# Mutating a helical minibinder against a ribonuclease P protein

The target was the ribonuclease P protein component of an Acidobacteriota bacterium, part of the enzyme that trims precursor tRNA. Its site combined strands, helices and loops, with basic side chains surrounding a hydrophobic patch.

Target sequence: MSSRSATNAAANDPCSPSSEPSQAFPKSRRLLRRADFQRVYDGGTKIVGPFFLLFVRRREEEGPCRIGLTASRKVGKAVIRNRAKRLVREAVRRHWDSTPDNCDCIVHFRARVREATFAAIEQTLLETLRRARATLKEA

Starting binder: DEDEAEEIIEEAEDELYYIEEHKKEKGYIDKEMLNRLKELLKRLESLDPKGMSDTGYWLKNFLVKDAKELIKEQ

Predicted starting complex, target first:
Amino acid sequence: MSSRSATNAAANDPCSPSSEPSQAFPKSRRLLRRADFQRVYDGGTKIVGPFFLLFVRRREEEGPCRIGLTASRKVGKAVIRNRAKRLVREAVRRHWDSTPDNCDCIVHFRARVREATFAAIEQTLLETLRRARATLKEA
Amino acid sequence: DEDEAEEIIEEAEDELYYIEEHKKEKGYIDKEMLNRLKELLKRLESLDPKGMSDTGYWLKNFLVKDAKELIKEQ
């Protein structure tokens, strides 16, 4: 059906689409443009977690949080980096309510993320987001 | 050179994390940590921006800013 080959149809992504907007990680919620990454690094606040850094910056445009992901080559080969990205995207999808509105965020993976379980990544995300919201209230 | 710069940036990020955690625990940065912080800053500022990825360069600049602020607070 939607697979690259018919033999993979049952295993292909068509069976796991988000059921509601809240379960999706749509393109509109992603930080994709180079200039947007630069603005967050240039003027954002760094929050340190054991498996990644979270950079957060309040933006002028109103709307839901947008999240970008960066992984250096030191995190590992592509399969390792893609695993880390996939896990963080799932954690974000589960916890959109914890993300700060009107902000752009970057999850910058540390090499140690190779050792992380999903639960550890989820916990790191929640804690760094909590600290980000506290920091934004003080500004 | 590119791989070397990336290595130095990642080492500096780990080192700054270590120094920041010790500051949180102790409430101040002792002389040894301050020296390490100054050396970290020197290494970062010596990096050639050519050959770095965009995100590596932006992270390097952020770490330089962080390090300078910590040094200034002493």

The 74-residue binder met this site with its first and third helices. All structures and binding effects described here were predicted by computation, not measured in a laboratory. Each design was made by mutating the running best binder and was compared with it.

## 1. Tyr17Glu + Asp54Pro + Trp58Phe

In the starting binder, Tyr17 rested on target Val48, Asp54 formed a salt bridge with target Arg34, and Trp58 lay against target Arg34, Phe37, Gln38 and Tyr41. The predicted interface was worse, and no reliable binding arrangement emerged. Losing both a hydrophobic contact and a charge pair may have contributed.

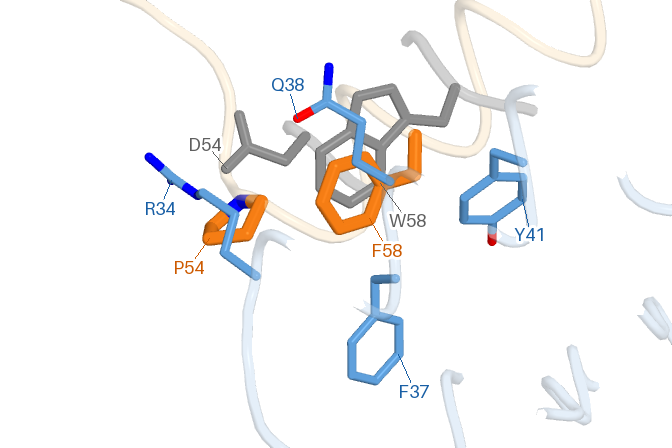
Binder mutations Trp58Phe and Asp54Pro near target Arg34, Phe37, Gln38 and Tyr41, with old side chains gray, new ones orange and target residues blue. Dashes in these pictures mark polar contacts in a single prediction; some don't hold up in repeat predictions, and the text doesn't count them.

## 2. Glu6Tyr + Glu13Gln + Asp14Thr

On helix 1, Glu6 touched target Ser72, Glu13 touched target Leu53, and both Glu13 and Asp14 paired with target Arg110. The combination reduced predicted affinity and left the binder's placement uncertain. Removing three carboxylates plausibly weakened attraction to this basic surface.

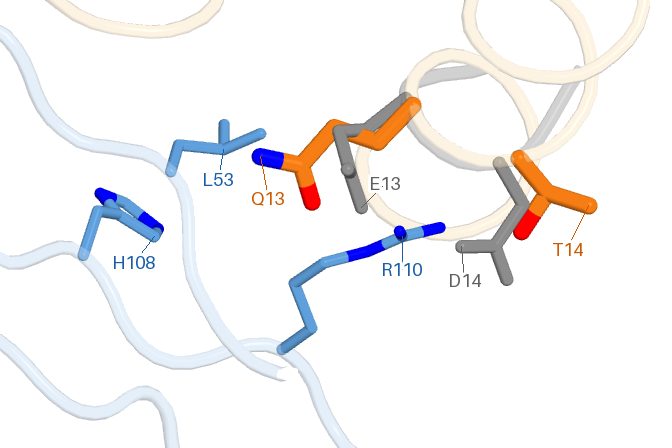
Glu13Gln and Asp14Thr, overlaid on the earlier pose, near target Leu53, His108 and Arg110.

## 3. Asp3Ile + Glu13Gln + Lys65Leu

Asp3 and Glu13 formed salt bridges with target Arg73 and Arg110, respectively, while Lys65 hydrogen-bonded to the backbone of target Asp42. In silico, these mutations lowered affinity, and the complex was poorly defined. Three polar interactions were at stake together, so none could be blamed alone.

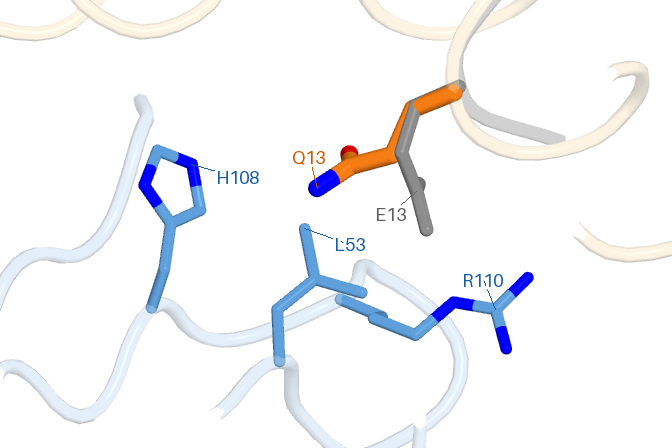
Glu13Gln, overlaid on the earlier pose, near target Leu53, His108 and Arg110.

## 4. Thr55Pro

Binder Thr55, near the start of helix 3, lay against target Thr70. Proline made the binder stickier in the model, and this design became the running best.

Pro55 kept the Thr70 contact. Binder Glu13 gained a salt bridge with target Lys46 and binder Leu59 reached target Leu53, while binder Phe62 lost touch with target Tyr41. Proline often suits a helix's first turn, and its rigidity may have helped seat this one.

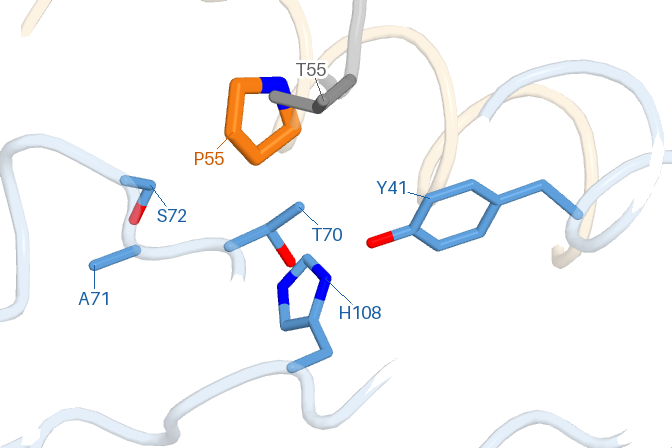
Thr55Pro near target Tyr41, Thr70, Ala71, Ser72 and His108.

## 5. Leu59Ser

Leu59, on helix 3, sat against target Leu53 and His108. Serine brought a large predicted loss of affinity, with no dependable pose. A small polar side chain probably left this largely nonpolar patch uncovered.

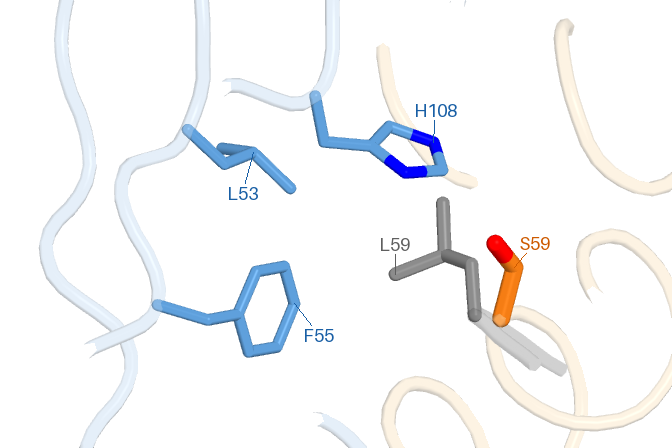
Leu59Ser near target Leu53, Phe55 and His108.

## 6. Glu2Arg

Glu2, at the tip of helix 1, lay against target Arg73 and formed a salt bridge with it. The computed interface was about as good after the charge reversal, which was not retained. Arg2 only grazed Arg73, suggesting that this peripheral bridge was dispensable.

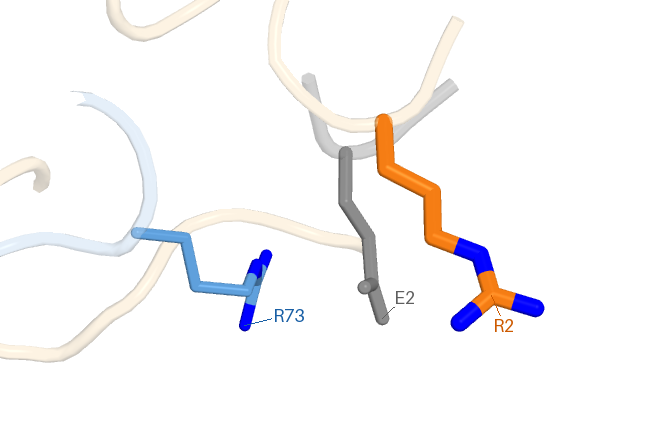
Glu2Arg near target Arg73.

## 7. Glu10Trp + Pro55Asn + Lys65Leu

Binder Glu10 contacted target Lys74, Pro55 contacted target Thr70, and Lys65 bonded to the backbone of target Asp42. The combination was strongly affinity-reducing in the prediction, and the binder had no clear placement. Added bulk at position 10, removal of the proline and the lost hydrogen bond were all possible causes.

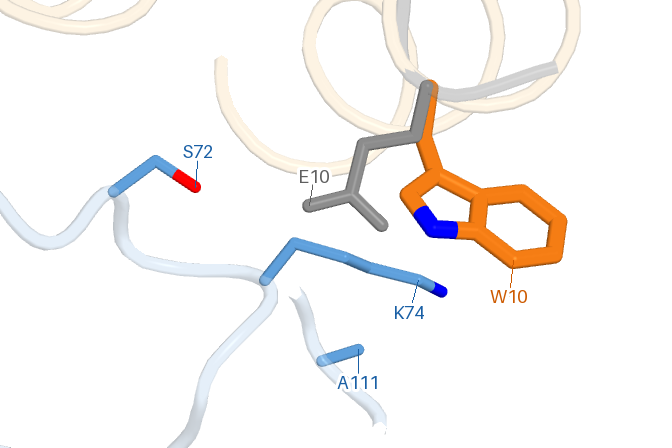
Glu10Trp, overlaid on the earlier pose, near target Ser72, Lys74 and Ala111.

## 8. Gly51Asp

Gly51, in the loop before helix 3, just brushed target Arg73. In silico, aspartate left affinity essentially unaltered, and it was not kept. Asp51 made no persistent contact with the target, so its charge apparently found no partner.

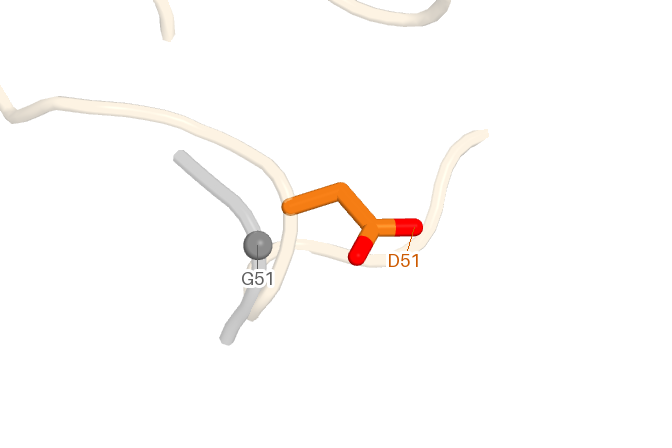
Gly51Asp, with no target residue near enough to be drawn.

## 9. Glu2Arg + Glu7Ala + Trp58Phe

Glu2 and Glu7 paired with target Arg73 and Lys74, respectively, and Trp58 covered the target helix from Arg34 to Tyr41. The modelled binder became far less sticky and lacked a convincing pose. Because Glu2Arg alone had been tolerated, suspicion fell on the lost Lys74 bridge, the smaller ring or their combined effect with the charge reversal.

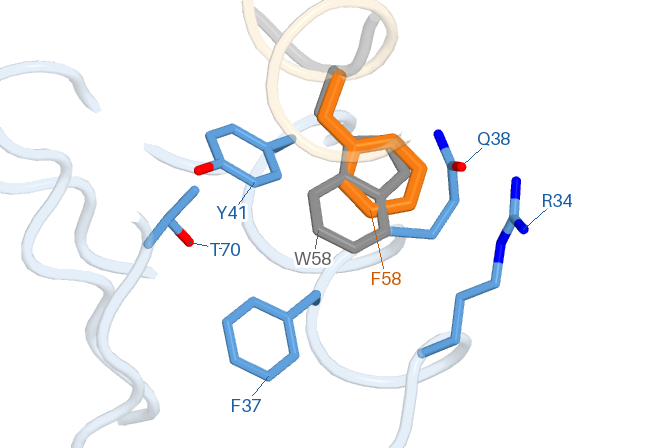
Trp58Phe near target Arg34, Phe37, Gln38, Tyr41 and Thr70.

## 10. Leu59Tyr

Leu59 was still in contact with target Leu53 and His108. Tyrosine gave a large predicted loss, and the complex could not be modelled with confidence. Together with the serine result, this suggested a snug site suited to a medium-sized aliphatic side chain.

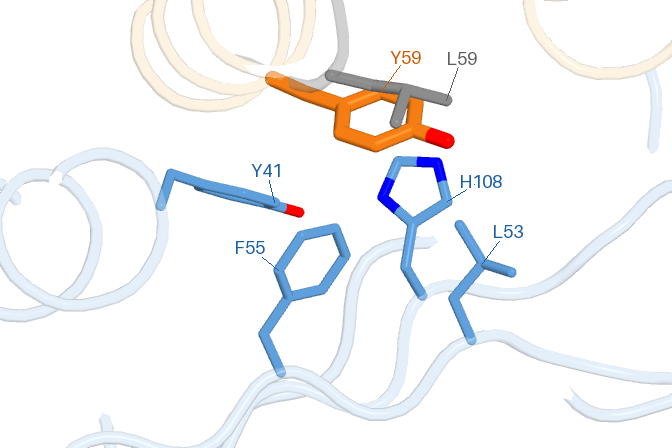
Leu59Tyr near target Tyr41, Leu53, Phe55 and His108.

## 11. Glu13Ile + Met33Leu + Trp58Phe

Glu13 bridged target Lys46 and Arg110 and touched target Leu53. Met33, on helix 2, had no lasting target contact, while Trp58 covered target Arg34, Phe37, Gln38 and Tyr41. The predicted interface roughly equalled that of the running best, which stood.

Ile13 kept only the Leu53 contact, Phe58 lost Phe37, and Leu33 stayed out of the interface. Binder Asp14 and Asp66 gained salt bridges with target Arg112 and Lys46, respectively, while binder Lys65 lost its backbone hydrogen bond. Gains and losses may have cancelled.

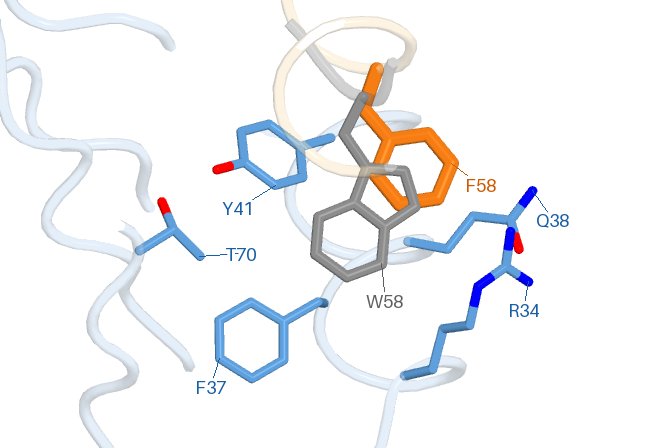
Trp58Phe near target Arg34, Phe37, Gln38, Tyr41 and Thr70.

## 12. Tyr17Val

Tyr17, on helix 1, rested on target Val48. Valine reduced predicted affinity, and no trustworthy pose was found. Like the glutamate in design 1, it lacked tyrosine's broad ring and probably covered Val48 less well.

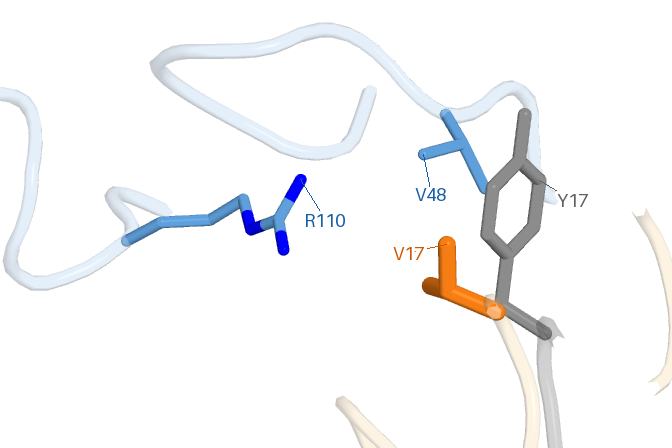
Tyr17Val near target Val48 and Arg110.

## 13. Glu6Ile

In the running best, Glu6 hydrogen-bonded to the backbone of target Arg73. In silico, isoleucine lowered affinity sharply and left the binding arrangement unresolved. Its side chain could neither accept that bond nor complement the surrounding positive charge, a likely explanation that also fitted the uncharged tyrosine in design 2.

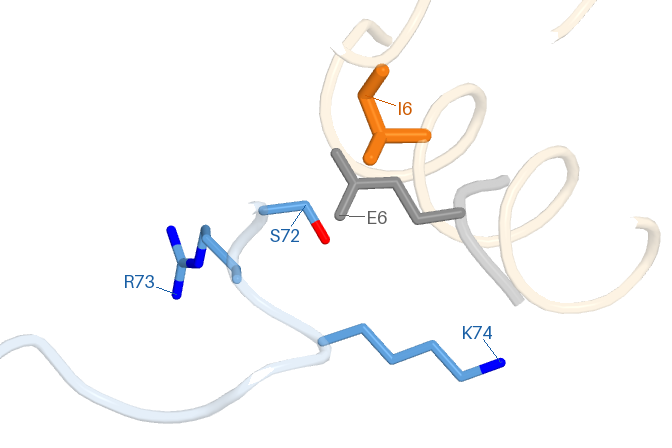
Glu6Ile near target Ser72, Arg73 and Lys74.

## 14. Glu2Arg + Trp58Phe + Lys65Arg

Glu2 paired with target Arg73, Trp58 covered the target's Arg34 to Tyr41 stretch, and Lys65 bonded to the backbone of target Asp42. The modelled binder was no more or less sticky, and the running best was retained.

Arg2 lay against Arg73 despite their like charges, Phe58 kept all four of tryptophan's partners, and Arg65 bonded to the target backbone at both Asp42 and Gly44. Binder Glu7 also settled against target Lys74. The contrast with design 9 pointed to Glu7Ala as the liability there, although position 65 also differed.

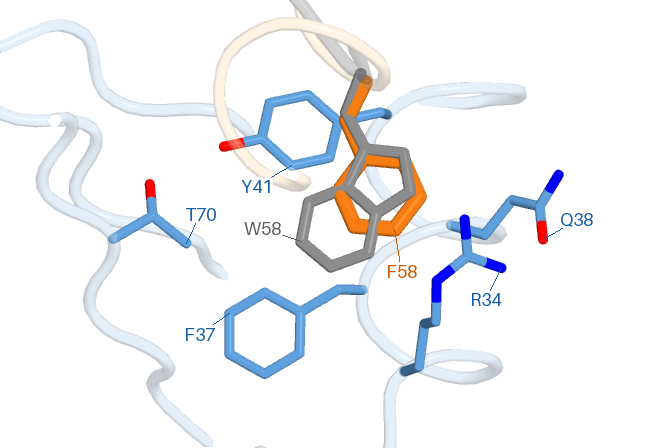
Trp58Phe near target Arg34, Phe37, Gln38, Tyr41 and Thr70.

## 15. Glu13Ile + Trp58Phe + Asp66Glu

Glu13 paired with target Lys46 and Arg110 beside Leu53, Trp58 lay along the target's Arg34 to Tyr41 stretch, and Asp66, on helix 3, scarcely reached target Lys46. The combination gave a large predicted gain in affinity and became the running best.

Ile13 nestled against Leu53 and Arg110, Phe58 preserved tryptophan's contacts, and Glu66 formed a salt bridge with Lys46. Binder Glu10 gained a hydrogen bond to target His108, plus a backbone hydrogen bond and a salt bridge with Arg110, while binder Leu59 lost contact with Leu53.

The longer Glu66 and the newly engaged Glu10 may have taken over the charge pairing of Glu13, leaving isoleucine to cover nonpolar surface. Design 11 made Asp66Glu an appealing explanation, but it had also carried Met33Leu, so no single mutation could be credited.

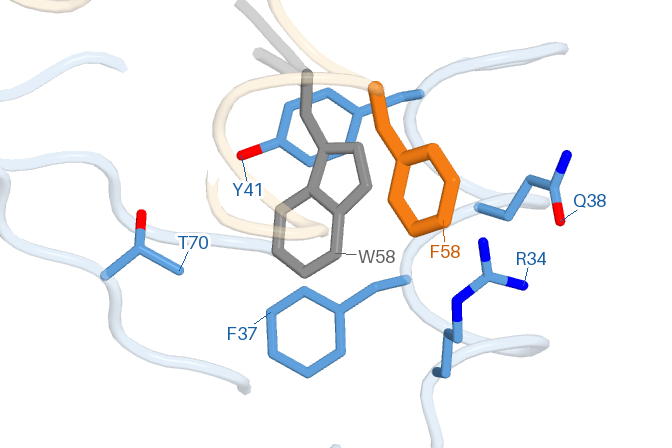
Trp58Phe near target Arg34, Phe37, Gln38, Tyr41 and Thr70.

## 16. Lys65Arg

Lys65, on helix 3, hydrogen-bonded to the backbone of target Asp42. With arginine, the predicted interface was about equal, and lysine was kept. Arg65 retained that bond and added another to the backbone of target Tyr41, along with packing and a salt bridge at Asp42. Why these additions brought no clear benefit was not evident.

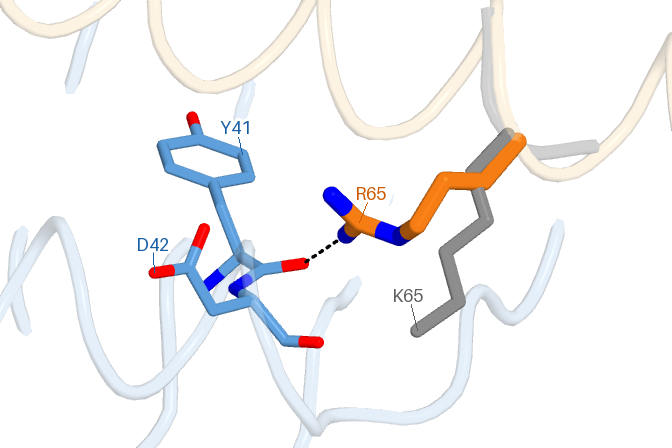
Lys65Arg near target Tyr41 and Asp42.

## 17. Asn35Gly

Asn35, on helix 2, had no stable contact with the target. Glycine was affinity-neutral in the prediction and was not adopted. It made no lasting contact either, consistent with a position outside the interface.

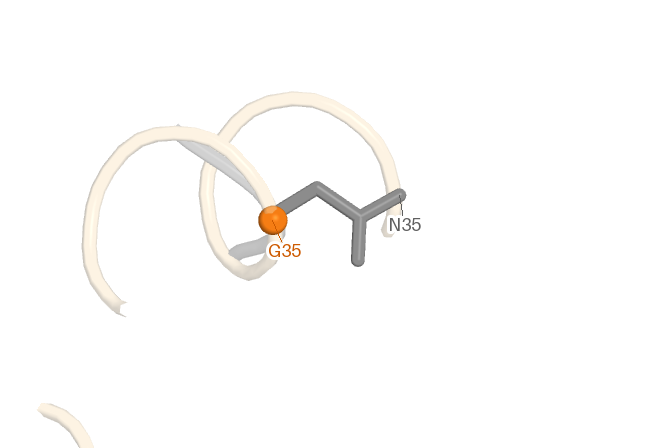
Asn35Gly, with no target residue near enough to be drawn.

## The best design and what the target favored

Design 15 was the best overall, carrying Thr55Pro + Glu13Ile + Trp58Phe + Asp66Glu. Its interface was confidently modelled and predicted to be far better than that of the starting binder.

Final binder: DEDEAEEIIEEAIDELYYIEEHKKEKGYIDKEMLNRLKELLKRLESLDPKGMSDPGYFLKNFLVKEAKELIKEQ

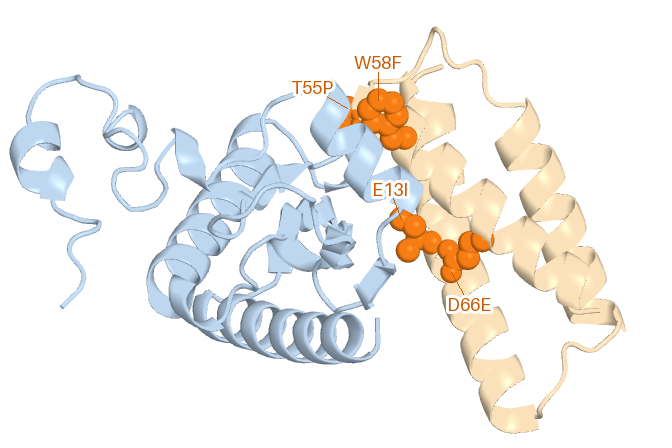
The final complex, with the target pale blue, the binder pale orange and side chains that differ from the start as orange spheres.

The predictions favored a nonpolar center on binder helix 3: proline at 55 against target Thr70, an aromatic ring at 58 along the target's Arg34 to Tyr41 stretch, and leucine at 59 against target Tyr41, Phe55 and His108. Binder Phe62 extended this surface but was never varied. On helix 1, they favored tyrosine at 17 over target Val48 and, in combination with other mutations, isoleucine at 13 over target Leu53.

Around this center, the favored binder offered acids to the target's bases: Asp3 and Glu6 to Arg73, Glu7 to Lys74, Glu10 and Asp14 to Arg110, Asp54 to Arg34, and Glu66 to Lys46. Of these, only Glu6 was tested alone. Either lysine or arginine served at binder position 65, facing target Asp42, and the substitutions at binder positions 2, 35 and 51 mattered little.

The predictions argued against a small polar or bulky aromatic residue at binder position 59, against shrinking Tyr17 or making Glu6 hydrophobic, and against stripping several acids from helix 1 without replacing their interactions.